Scientist: What kind of surface does the binder cover on this target, an Immunity protein 35 domain-containing protein from Cytophagales?

Colleague: A patch of helices and loops that mixes nonpolar side chains with a few charged ones. All structures and outcomes here come from a structure prediction model, with no binding measurements behind them.

Scientist: The target sequence is: MLTQEQAQVIALTFITNLAQQANRQYVILEDKIIEKPYAWVFPFNTREYAETGNIRAMVLGTGPIVVNRQTGAALMAPPMPIQQYLAQYEAALSPNPNLSEE

The starting design, a 77-residue helical minibinder, is: MSRKERRIVALYYRAEKSGNERLADRLADRLAKIAKKLSEEEMEELLAEAFAEAKEMAEGGLSDEEMEEEFEELLND

The first candidate changes the binder's D to R at position 25, E to D at 40 and F to Q at 51. What do the original residues touch?

Colleague: The starting design has no reliable placement on the target, so we can't say. This candidate is predicted to bind worse. It lacks a settled position too, so contacts offer no explanation.

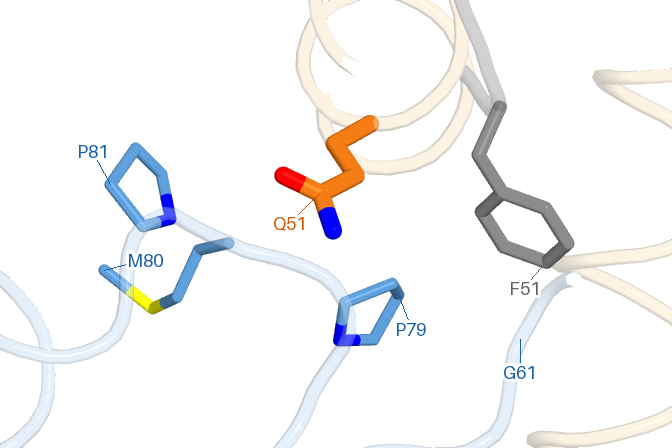
F to Q at binder position 51 near target G61, P79, M80 and P81, with the old side chain gray, the new one orange and target residues blue. Here and below, any dashes link polar atoms that lie close in one sampled model; the text goes by what most predictions agree on, which may be fewer bonds.

Scientist: From the start again, what about Y to L at position 13, in helix 1, and D to K at 25, in helix 2?

Colleague: Neither old residue has a known partner. The pair is computed to be unfavorable, and the binder's placement stays uncertain.

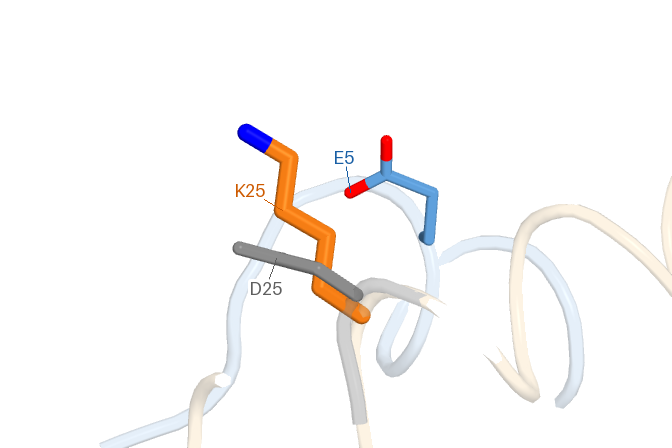
D to K at position 25 near target E5, with the old binder laid onto the new pose.

Scientist: And A to P at position 24 with A to L at 28, both in helix 2?

Colleague: The alanines have no assignable contacts either. This candidate is less likely to bind, by the model, and is still not docked convincingly. Proline tends to disrupt helices, which may contribute.

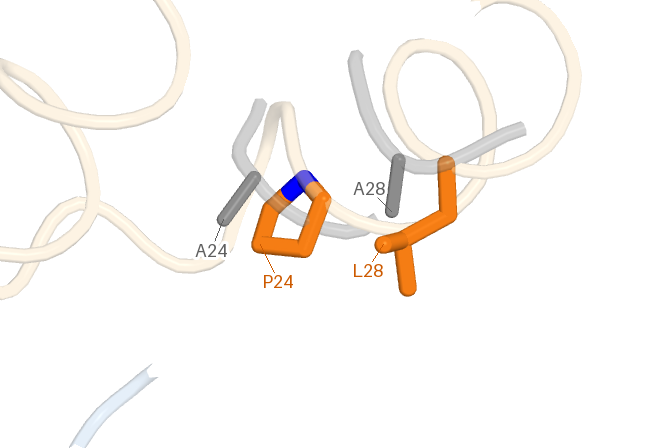
A to P at position 24 and A to L at 28, with the old binder laid onto the new pose and no target residue close enough to draw.

Scientist: Suppose Y goes to F at position 13, and L to Y at 47, in helix 3.

Colleague: Again the original contacts are unknown. These mutations are predicted to impair binding, with no dependable interface to show why. The starting design remains the running best.

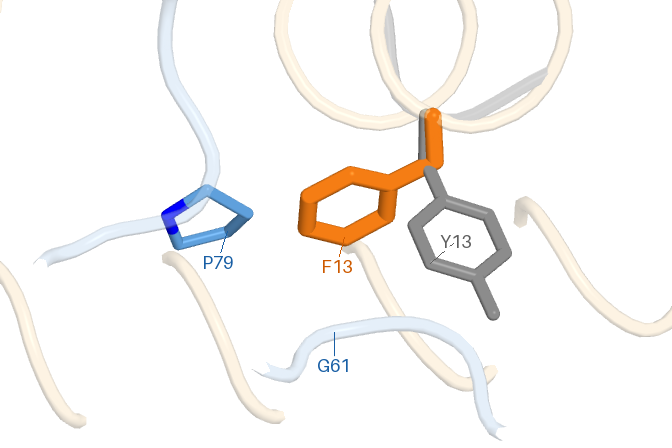
Y to F at position 13 near target G61 and P79, with the old binder laid onto the new pose.

Scientist: How about Y to L at position 12, A to F at 35 and E to D at 40?

Colleague: That is one residue in each of the first three helices, none with an established partner. The candidate is predicted to bind better and becomes the running best. The binder now has a defined position: its F35 rests against target I55 and M58, its D40 forms a salt bridge with target K32, and its L12 grazes target I55 and R56. The larger ring at 35 plausibly buries nonpolar surface that alanine cannot reach, though no mutation can be credited alone.

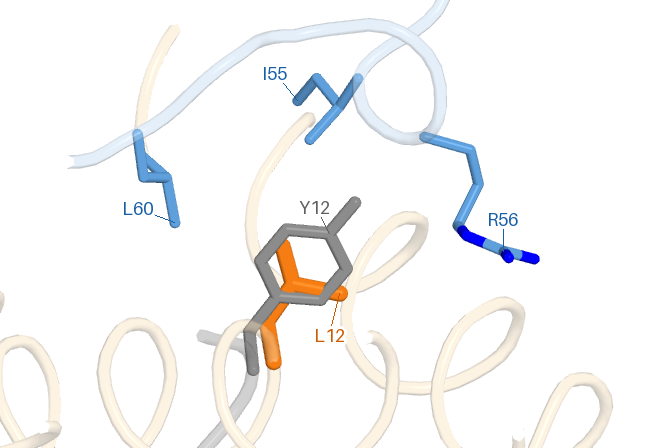
Y to L at position 12, with target I55, R56 and L60.

Scientist: Building on that, what of E to F at position 21, L to V at 31 and L to T at 47?

Colleague: Binder E21 pairs with target R56, while the leucines at 31 and 47 lie against target I55 and M58, respectively. The combination is computed to be unfavorable, and the placement becomes unreliable. Losing a charge pair while shortening two nonpolar side chains may remove too much support.

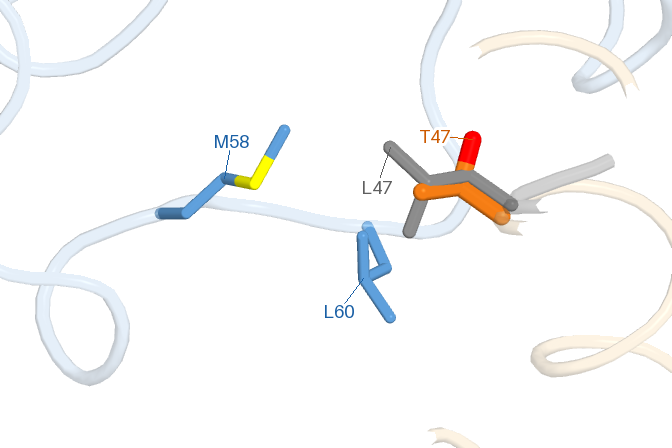
L to T at position 47, with target M58 and L60.

Scientist: What happens with just F to Y at position 51?

Colleague: Binder F51, in helix 3, lies over the target's loop residues G61 and P79. The mutation is predicted to improve binding and is carried forward. Y51 keeps both partners and also reaches target L60. The added hydroxyl is the only change, and no hydrogen bond to the target appears for it, so the benefit probably comes from a fuller fit against the loops.

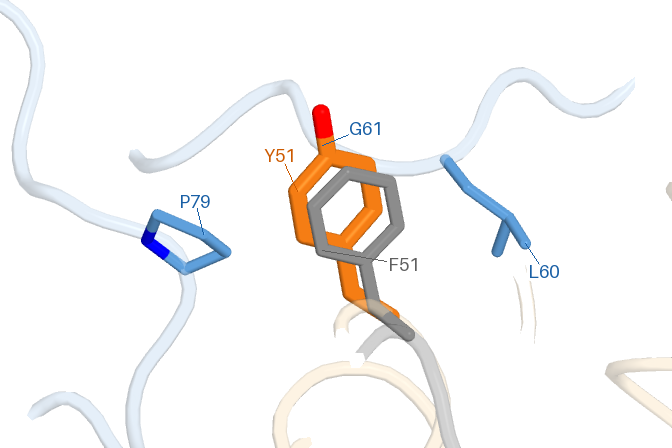
F to Y at position 51, with target L60, G61 and P79.

Scientist: Take S to R at position 18, F to L at 35 and Y to L at 51.

Colleague: Binder S18 has no lasting partner, F35 covers target I55 and M58, and Y51 covers target L60, G61 and P79. This candidate is less likely to bind, by the model. R18 finds no partner either, L35 only brushes I55, and L51 loses L60. Binder L12 picks up target L60, but binder E16 stops leaning on target R56, and binder E44 loses its packing with target P81 and its hydrogen bond to the target's I82 backbone. Leucines seem too small to replace these rings.

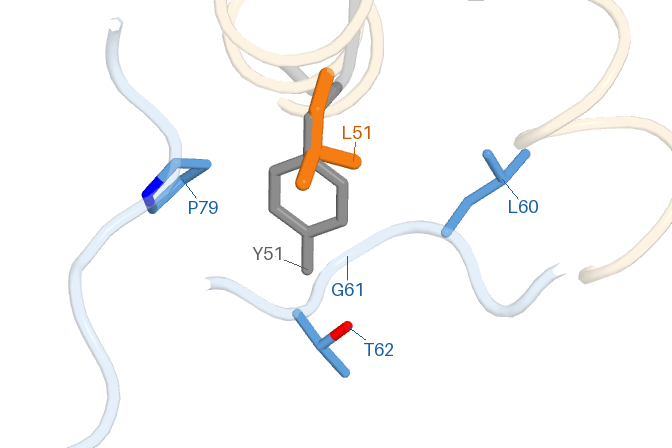
Y to L at position 51, with target L60, G61, T62 and P79.

Scientist: What about D to N at position 25, A to L at 28 and E to D at 44?

Colleague: Binder D25 makes a salt bridge with target R56, and A28 sits against target I55 and R56. Binder E44 lies along target P81 and I82 and hydrogen bonds to the I82 backbone. The candidate is predicted to bind far worse, with no trustworthy placement left. Asparagine removes a charge, leucine may crowd the alanine's space, and aspartate may be too short to reach the backbone. Any of them could be responsible.

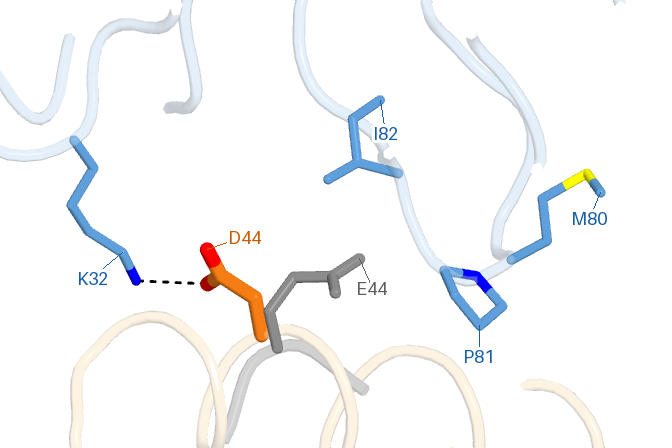
E to D at position 44, with target K32, M80, P81 and I82.

Scientist: And S to T at position 18 with E to D at 21?

Colleague: Binder S18 makes no sustained contact, and E21 pairs with target R56. These mutations are computed to be favorable, giving a new running best. T18 stays out of contact, and D21 keeps the salt bridge. A shorter acid might hold that pairing with less flexibility, but the partners are unchanged and don't explain the gain.

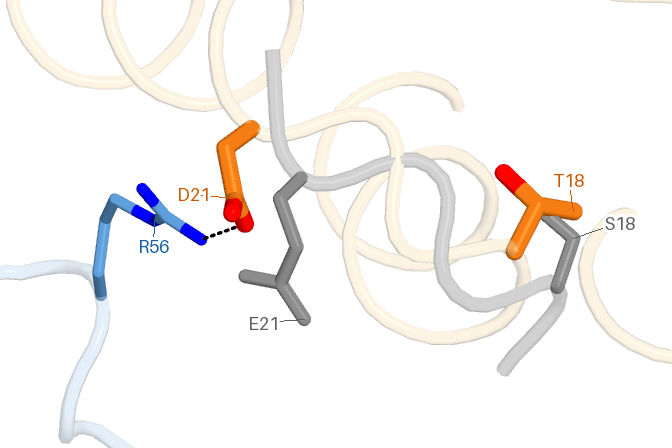
E to D at position 21 and S to T at 18, with target R56.

Scientist: How do Y to H at position 13 and L to A at 31 fare?

Colleague: Binder Y13 rests on target L60, and L31 on target I55. The pair is predicted to impair binding. H13 still meets L60, but A31 hardly reaches I55. Binder V9 also loses L60, and binder E44 no longer packs against target P81 and I82. Smaller side chains probably cover these nonpolar residues less well, loosening the fit elsewhere.

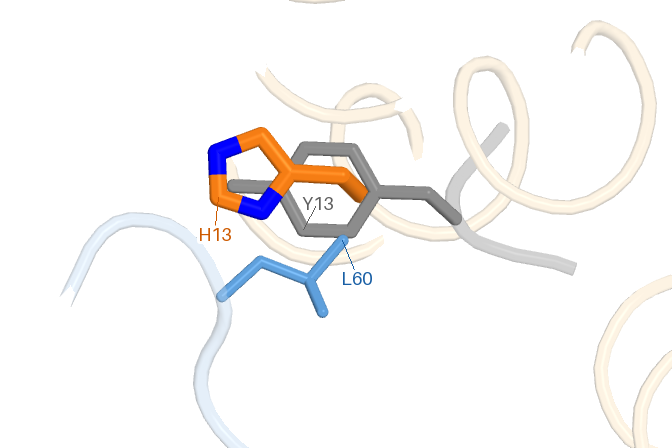
Y to H at position 13, with target L60.

Scientist: Consider D to L at position 25, L to N at 31 and L to M at 47.

Colleague: Binder D25 pairs with target R56, L31 touches target I55, and L47 spans target M58 and L60. By the model, this candidate is much less likely to bind, and its position is no longer clear. Likely costs are the missing charge beside the arginine and a polar amide facing the isoleucine. The methionine's effect can't be separated from those.

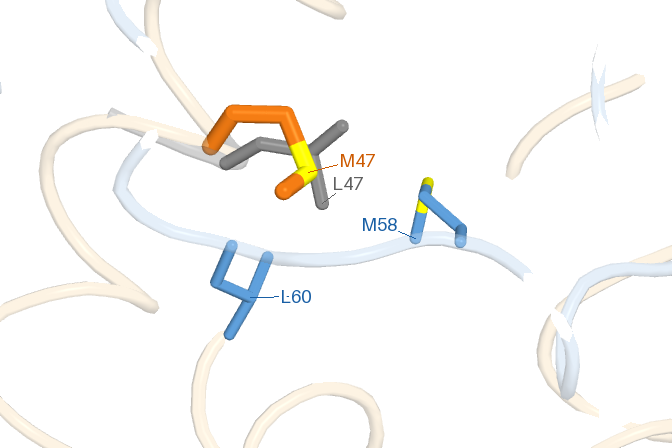
L to M at position 47, with target M58 and L60 and the variant laid onto the earlier design's pose.

Scientist: What about M to I at position 43, E to R at 73 and D to Q at 77?

Colleague: Binder M43 skims target K32 and Y49, while E73 in helix 4 and D77 at the chain's end have no steady partners. The candidate is predicted to bind better and takes over as the running best. None of the new residues keeps contact with the target, so any benefit is presumably indirect, perhaps through the binder's fold or overall charge.

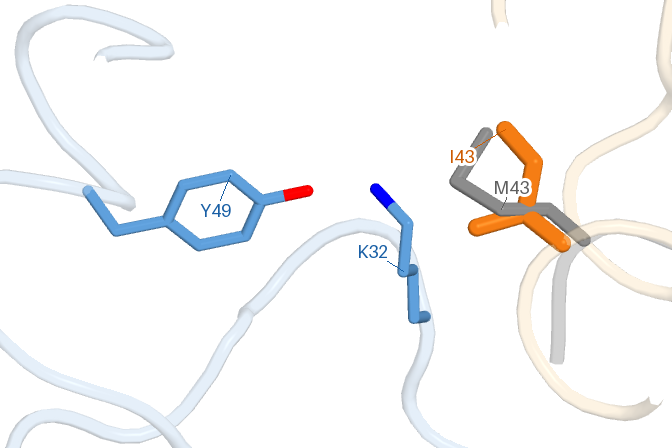
M to I at position 43, with target K32 and Y49.

Scientist: Suppose Y returns to F at position 51, with E to L at 70 and L to E at 75.

Colleague: Binder Y51 contacts target L60, G61 and P79, and the two helix 4 residues stay clear of the target. The set is computed to be unfavorable. F51 keeps the same partners and the other two gain none, but binder E49 loses its contact with target P81. The result agrees with the earlier preference for tyrosine, although the helix 4 mutations could also disturb the fold.

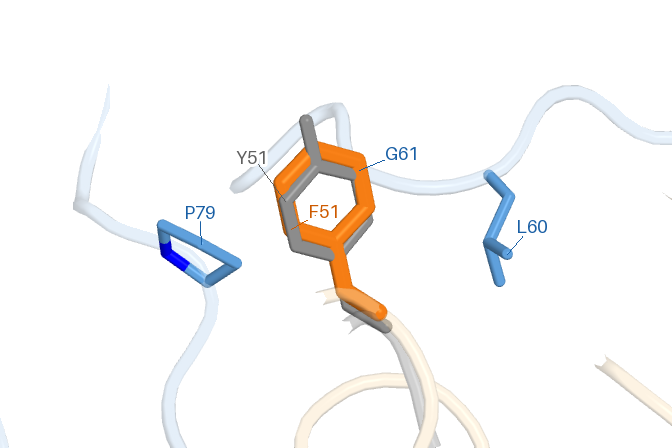
Y to F at position 51, with target L60, G61 and P79.

Scientist: And M to S at position 1 with A to G at 50?

Colleague: Neither the binder's first residue nor its A50, in helix 3, has a regular target contact. These mutations are predicted to improve binding, and both are kept. The replacements stay out of contact too, but binder D21 gains a backbone hydrogen bond with target R56. A small shift in how the helices sit could account for that.

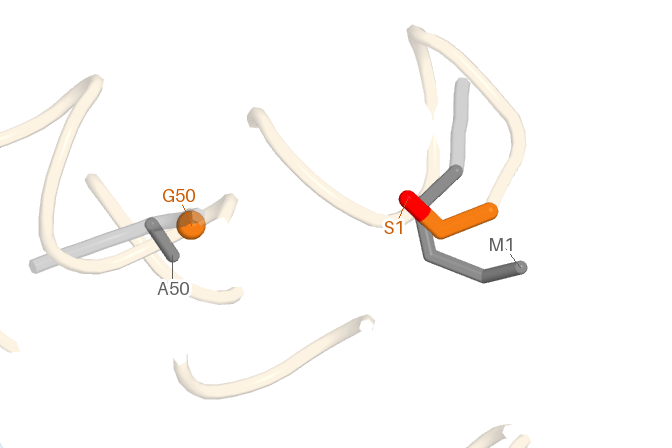
M to S at position 1 and A to G at 50, with no target residue close enough to draw.

Scientist: What of V to W at position 9 and E to H at 45?

Colleague: Binder V9 touches target L60, and E45 touches target P81. This candidate is predicted to bind much worse. W9 and H45 keep those partners, yet binder L47 and Y51 both lose L60. The bulky tryptophan may wedge helix 3 away from that leucine, though the histidine could share the blame.

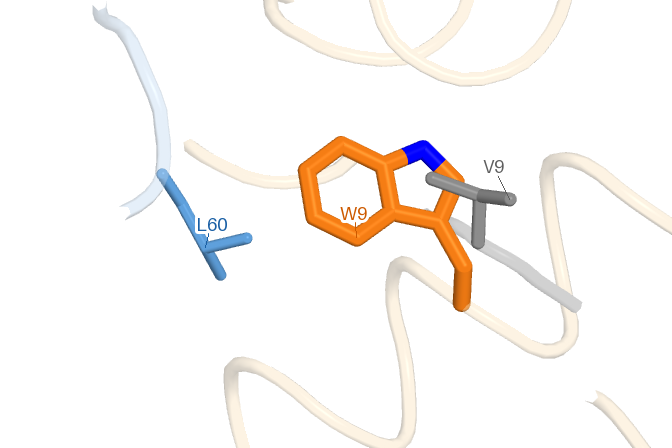
V to W at position 9, with target L60.

Scientist: How about Y to W at position 13, A to F at 32 and A to M at 48?

Colleague: Binder Y13 lies on target L60, A32 just grazes target I55, and A48 nestles against target M80 and P81. The combination is computed to be strongly unfavorable, and the binder loses its defined placement. All three replacements are larger, so crowding is a plausible cause.

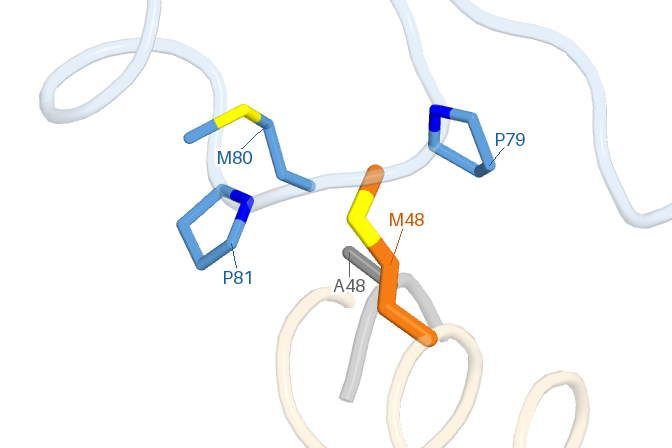
A to M at position 48, with target P79, M80 and P81.

Scientist: Which design comes out best overall?

Colleague: The one that adds S1 and G50 to the earlier retained mutations, L12, T18, D21, F35, D40, I43, Y51, R73 and Q77. It is predicted to bind far better than the start, and its interface is modelled with confidence.

Its sequence is: SSRKERRIVALLYRAEKTGNDRLADRLADRLAKIFKKLSDEEIEELLAEGYAEAKEMAEGGLSDEEMEEEFERLLNQ

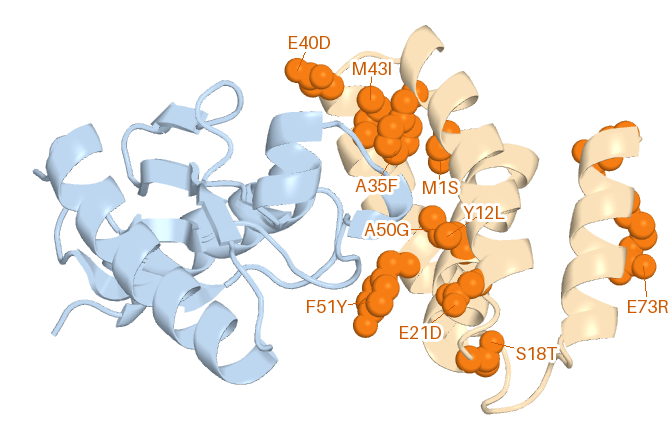
The whole final complex, with the target pale blue, the binder pale orange and the side chains that differ from the start as orange spheres.

Scientist: So what does this target want from a binder?

Colleague: The predictions favor nonpolar cover for target I55, M58 and L60. Binder L31 and F35 cover I55, L47 spans M58 and L60, and V9 and Y13 also meet L60. Tyrosine at binder position 51, the only mutation tested alone, links target L60 to G61 and P79.

They also favor acids facing the target's positive charges: binder E16, D21 and D25 around R56, and D40 at K32, although D40 also sits near the like charge of target D31. Binder E44 reaches the target's I82 backbone and joins E45 against P81. Small alanines suit the close spots, with binder A24 and A28 by target R56 and A48 by target M80 and P81.

The changes to avoid, judging mostly from combined mutations, are removing the acids near target R56, shortening binder E44, shrinking the nonpolar side chains at binder positions 31 and 35 or the ring at 51, and adding bulk at 9, 28, 32 or 48.